Biochemist: Which surface of pyridoxamine 5'-phosphate oxidase does this nanobody cover?

Structural biologist: A patch of two helices, neighbouring strands and a short loop. All structures and outcomes here are model predictions, plausible but untested by experiment.

Biochemist: We number each chain sequentially, without an antibody scheme. The target is: MDTVERTGTGAPVGSGGLATAERPRASAGLAELTPEESYALLATVPVGRIVYTDHALPAIQPVNFVLDGPDVVFRTAEGSKLAVAASRAVVAFEVDSFDADARSGWSVVLVGRTFEVTEPVERARLLALPLVTFVPGVRDRVIKVVPRIVTGRRILR

The starting nanobody is: QVQLVESGGGLVQAGGSLRLSCAASGFTSSSLIIYWYRQAPGKEREWVAAIFSSSGRTRYADSVKGRFTISRDNAKNTVYLQMNSLKPEDTAVYYCNVLEFGDTGELNRYWGQGTQVTVSA

Tell me plainly whether Asn108Thr helps or harms binding.

Structural biologist: It harms predicted binding badly. The binder's Asn108, in CDR3, has no steady target contact, yet with threonine the complex cannot be placed reliably. Contacts don't explain this; the branched side chain may disturb the loop.

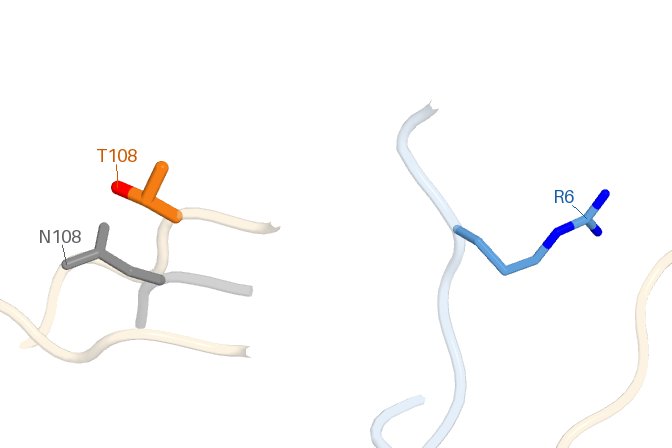
Asn108Thr near target Arg6, with the old side chain gray, the new one orange and target residues blue. Throughout, dashed lines are the polar contacts of just the one model drawn; the text counts only contacts that most of the models share.

Biochemist: Is the Tyr110Phe variant worse at binding than the running best?

Structural biologist: No, they're predicted to be comparable. Neither ring makes lasting contact with the target from this CDR3 position, so the hydroxyl seems dispensable. The starting design stays.

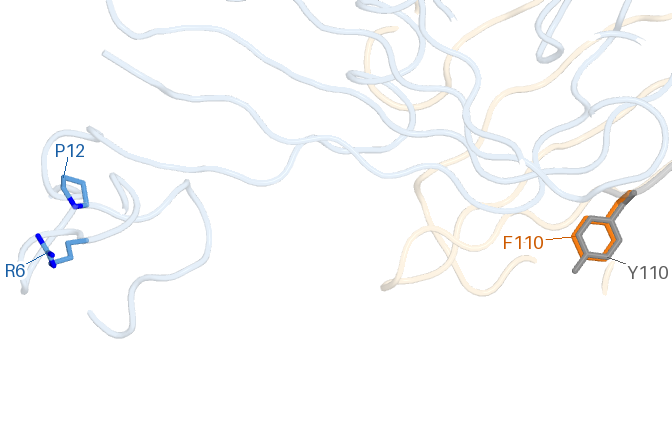
Tyr110Phe with target Arg6 and Pro12.

Biochemist: Tell me if Leu32Trp + Ser53Asn compromises binding.

Structural biologist: It doesn't; it strengthens predicted binding, and both mutations carry forward. In CDR1, Trp32 only grazes target Glu36, as leucine did. In CDR2, Asn53 keeps the backbone hydrogen bond to Glu36 but loses serine's side-chain bond. The contacts don't account for the gain, and neither mutation can take sole credit.

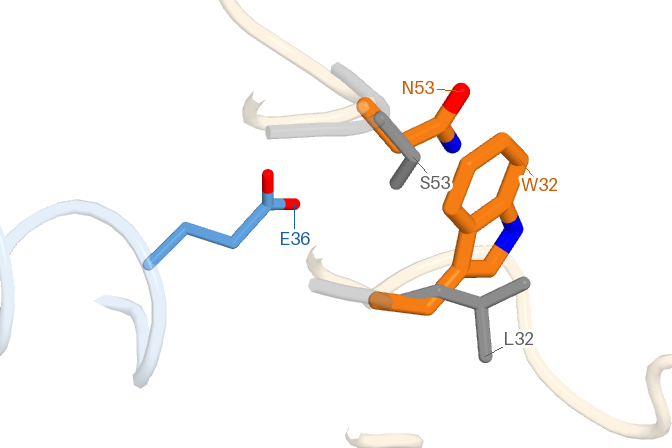
Leu32Trp + Ser53Asn with target Glu36.

Biochemist: Does Arg57Leu help or harm?

Structural biologist: It helps, in the prediction, and joins the running best. Both side chains rest against target Ala40 from CDR2, and leucine plausibly suits that methyl group better than a long, charged arginine. The binder's Phe101 and Leu107 also gain packing against target Val150 and Ile149, respectively.

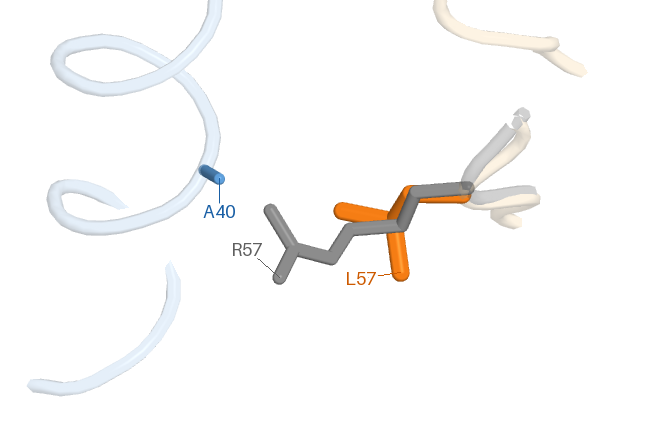
Arg57Leu with target Ala40.

Biochemist: Is Leu99Trp + Gly105Tyr worse than the running best?

Structural biologist: Yes, far worse, as modelled. In CDR3, Leu99 lay against target Pro70, and Gly105 made a backbone-to-backbone hydrogen bond with target Val150. The variant has no dependable binding position. Either large ring could crowd the interface, and losing glycine may restrict the backbone.

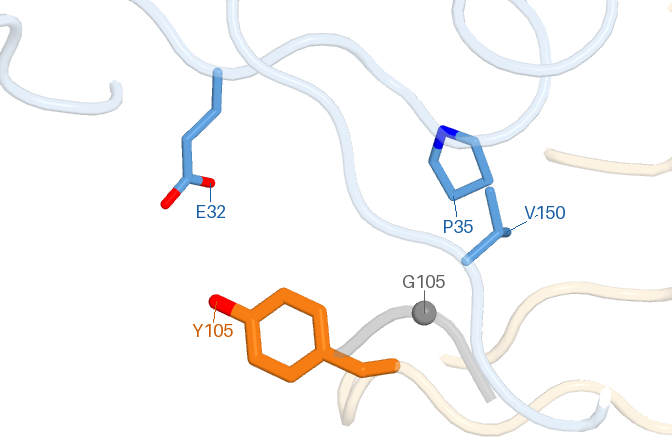
Gly105Tyr with target Glu32, Pro35 and Val150, the variant overlaid on the earlier design's pose.

Biochemist: Does Ser54Lys + Arg59Leu compromise binding?

Structural biologist: Yes, predicted binding is compromised. In CDR2, Lys54 keeps the backbone bond to target Glu36, but replaces serine's side-chain bond with packing and brings positive charge near target Arg23. Leu59 loses arginine's hydrogen bond to the backbone of target Ala40. Either change could be responsible.

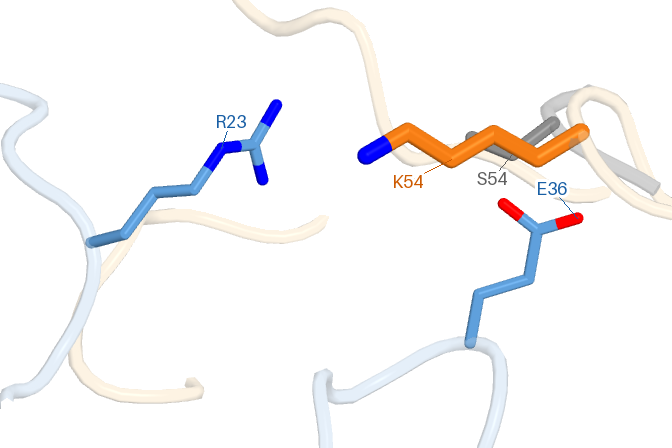
Ser54Lys with target Arg23 and Glu36.

Biochemist: Tell me plainly whether Arg109Ser helps or harms.

Structural biologist: It harms predicted binding. Arg109, in CDR3, forms a salt bridge with target Asp71 and a hydrogen bond to the backbone of target Pro147. Short, neutral serine makes neither, which probably explains the loss. The binder's Leu107 also leaves target Tyr39, and a new backbone bond from Trp32 to target Glu36 doesn't compensate.

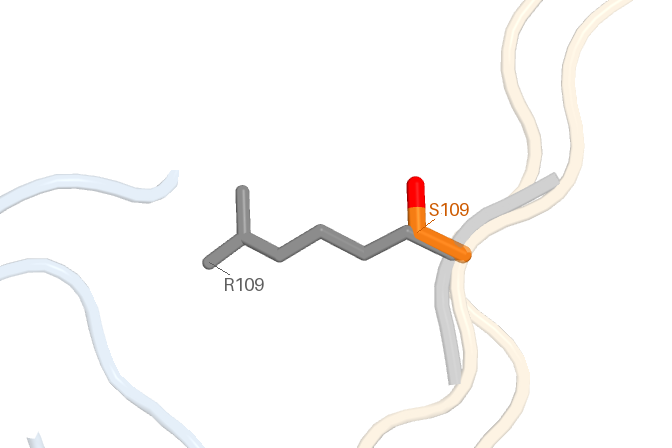
Arg109Ser, with the old binder overlaid on the new pose and no target residue close enough to draw.

Biochemist: Is Ile33Trp + Ser54Asn worse than the running best?

Structural biologist: Yes, predicted to be much worse. Ile33, in CDR1, sat against target Tyr39, while Ser54 bonded to target Glu36 through backbone and side chain. Now the complex has no trustworthy arrangement. Tryptophan may be too bulky, or asparagine may spoil the bonding geometry.

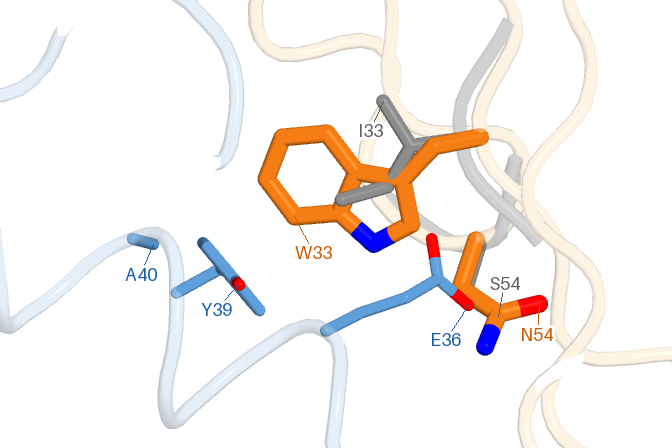
Ile33Trp + Ser54Asn with target Glu36, Tyr39 and Ala40, the variant overlaid on the earlier design's pose.

Biochemist: Tell me if Phe101Tyr + Arg109Ser compromises binding.

Structural biologist: Yes, severely, in the prediction. Phe101, in CDR3, nestled among target Pro35, Tyr39 and Val150, and Arg109 held target Asp71 and Pro147. The variant's placement is uncertain. Arg109Ser alone cost less, so tyrosine seems to add harm here, perhaps by pushing a hydroxyl into a hydrophobic patch.

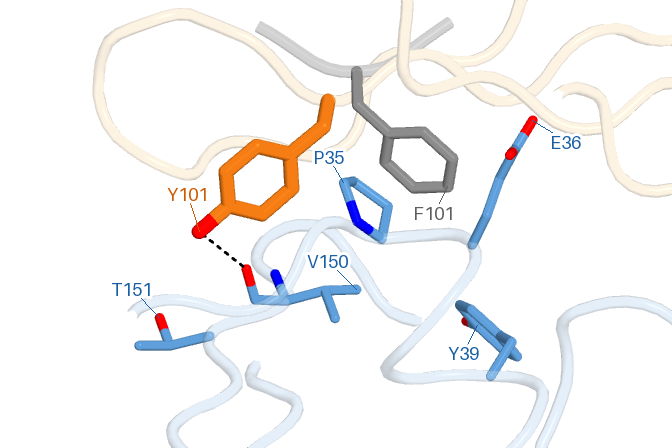
Phe101Tyr with target Pro35, Glu36, Tyr39, Val150 and Thr151.

Biochemist: Does Tyr35His help or harm?

Structural biologist: Neither, really, as computed. Tyr35, in CDR1, covers Gly69 and Pro70 of the target's loop, while histidine keeps only Pro70. A smaller ring apparently suffices, but the running best retains tyrosine.

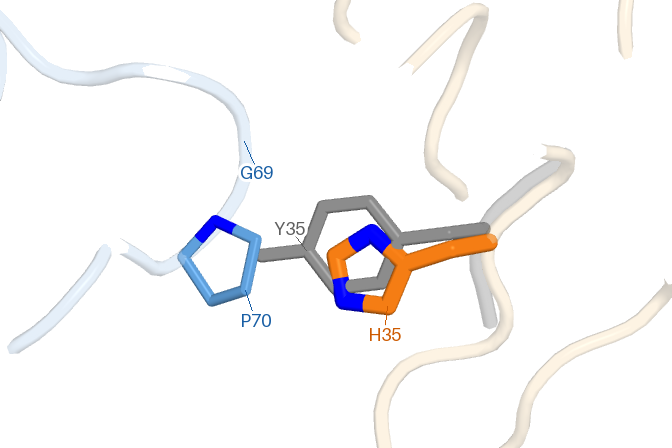
Tyr35His with target Gly69 and Pro70.

Biochemist: Is Asn53Ser + Arg109Gln worse than the running best?

Structural biologist: Yes, far worse in predicted binding. Ser53 regains its side-chain bond to target Glu36, but Gln109 merely brushes target Pro70, giving up the Asp71 salt bridge and the Pro147 bond. Given Arg109Ser, I suspect the missing arginine, though the reversion may contribute.

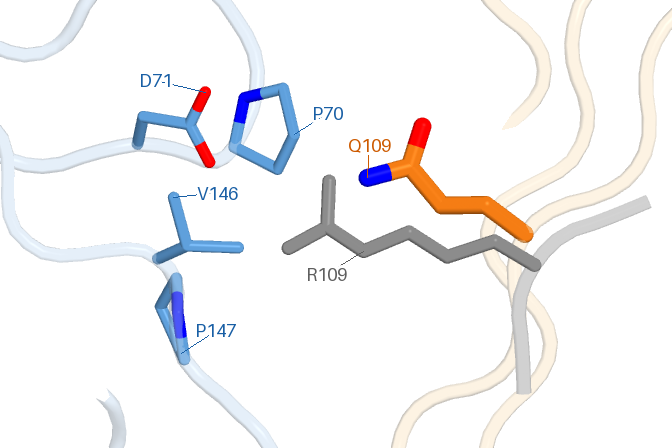
Arg109Gln with target Pro70, Asp71, Val146 and Pro147.

Biochemist: Does Asn53Ser + Thr104Ser compromise binding?

Structural biologist: No, predicted binding is intact, though no better, so neither is kept. Ser53 again adds its bond to target Glu36, and the binder's Ser31 gains one too. In CDR3, Thr104 skims target Ile149 and Thr151; serine does likewise and also grazes Val150. Serine looks acceptable at 53, which further implicates Gln109 in the previous variant.

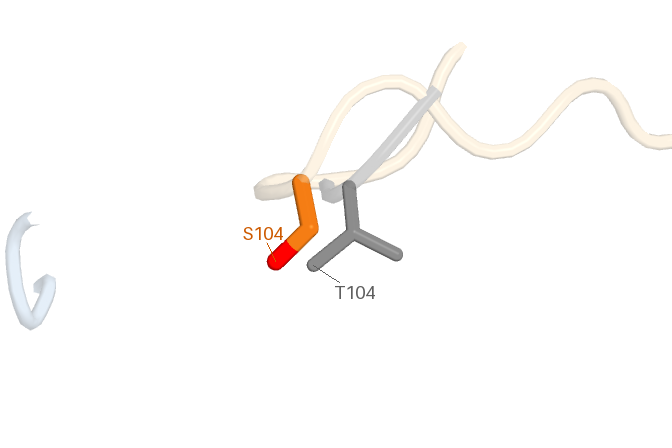
Thr104Ser, with no target residue close enough to draw.

Biochemist: Tell me plainly whether Leu107Asn helps or harms.

Structural biologist: It harms modelled binding. Leu107, in CDR3, contacts target Tyr39 and the stretch from Pro147 to Val150, pairing its backbone with Arg148. Asparagine keeps that pairing and adds hydrogen bonds to the Pro147 and Arg148 backbones, but packs only against Arg148. The binder shifts, and its Arg109 trades the Pro147 bond for contact with target Pro70. The new polar bonds apparently cannot replace hydrophobic burial.

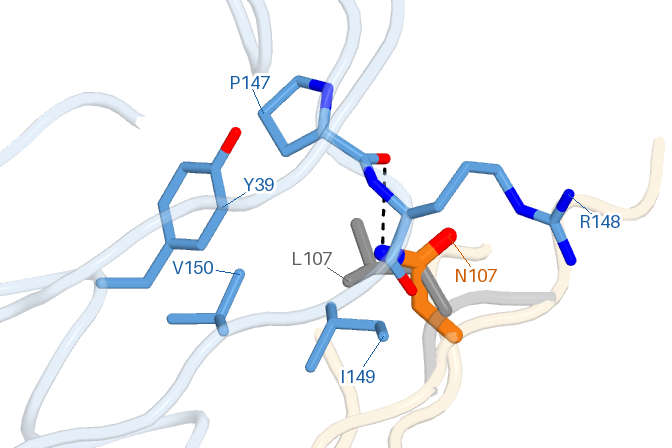
Leu107Asn with target Tyr39, Pro147, Arg148, Ile149 and Val150.

Biochemist: Is Leu57Thr + Arg109Leu worse than the running best?

Structural biologist: Yes, by a wide predicted margin. Thr57 loses leucine's contact with target Ala40, and Leu109 loses arginine's hold on target Asp71 and Pro147. Their shares are inseparable, but a hydrophobic side chain cannot form that salt bridge.

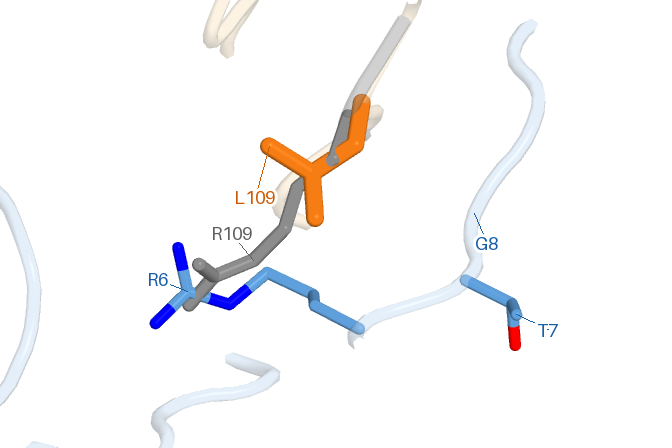
Arg109Leu with target Arg6, Thr7 and Gly8, the old binder overlaid on the new pose.

Biochemist: Tell me if Leu107Ile compromises binding.

Structural biologist: It doesn't; predicted binding strengthens, and the mutation is kept. Isoleucine loses target Tyr39 but preserves the packing from Pro147 to Val150 and the backbone bond with Arg148. No added contact explains the gain. Its beta-branched shape may favor an extended backbone alongside the target's strand.

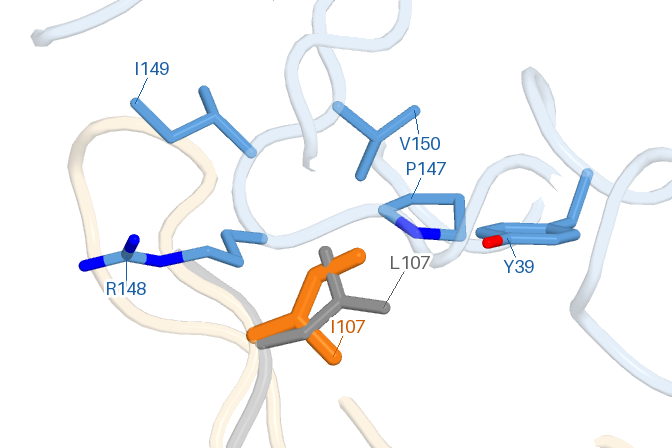
Leu107Ile with target Tyr39, Pro147, Arg148, Ile149 and Val150.

Biochemist: Which design is best overall?

Structural biologist: The one carrying Leu32Trp + Ser53Asn + Arg57Leu + Leu107Ile. It is predicted to bind far better than the start, with a confidently modelled interface. Its sequence is: QVQLVESGGGLVQAGGSLRLSCAASGFTSSSWIIYWYRQAPGKEREWVAAIFNSSGLTRYADSVKGRFTISRDNAKNTVYLQMNSLKPEDTAVYYCNVLEFGDTGEINRYWGQGTQVTVSA

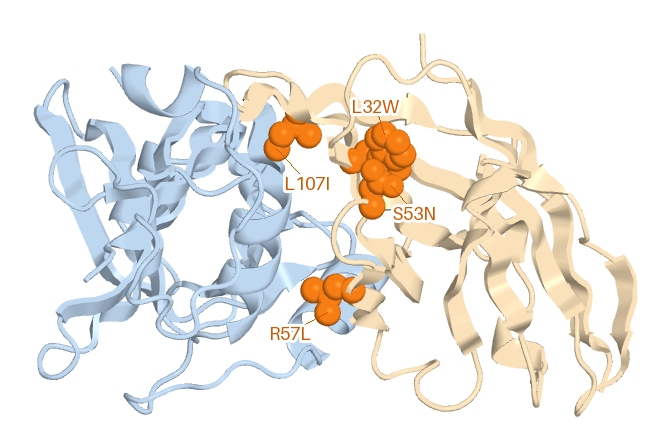
The final complex, with the target pale blue, the binder pale orange and side chains that differ from the start as orange spheres.

Biochemist: What does this target want from a binder?

Structural biologist: The predictions favor a CDR3 that follows the target's strand, with Gly105 and Ile107 bonding to the Val150 and Arg148 backbones. Position 107 wants a hydrophobic side chain, and 109 an arginine reaching target Asp71 and Pro147.

On the target's helix, they favor Phe101 and Ile33 against Tyr39, and small polar residues at 53 and 54 for Glu36. Leucine beats arginine at 57, although its Ala40 contact doesn't persist in the final model. Leu99 and a ring at 35 cover target Pro70. The framework salt bridge from Glu46 to target Arg125 is present in the final model but untested.

Avoid replacing Arg109, or putting asparagine at 107 or threonine at 108. Larger side chains at 33, 54, 99, 101 and 105 also look risky, though each appears only alongside another mutation.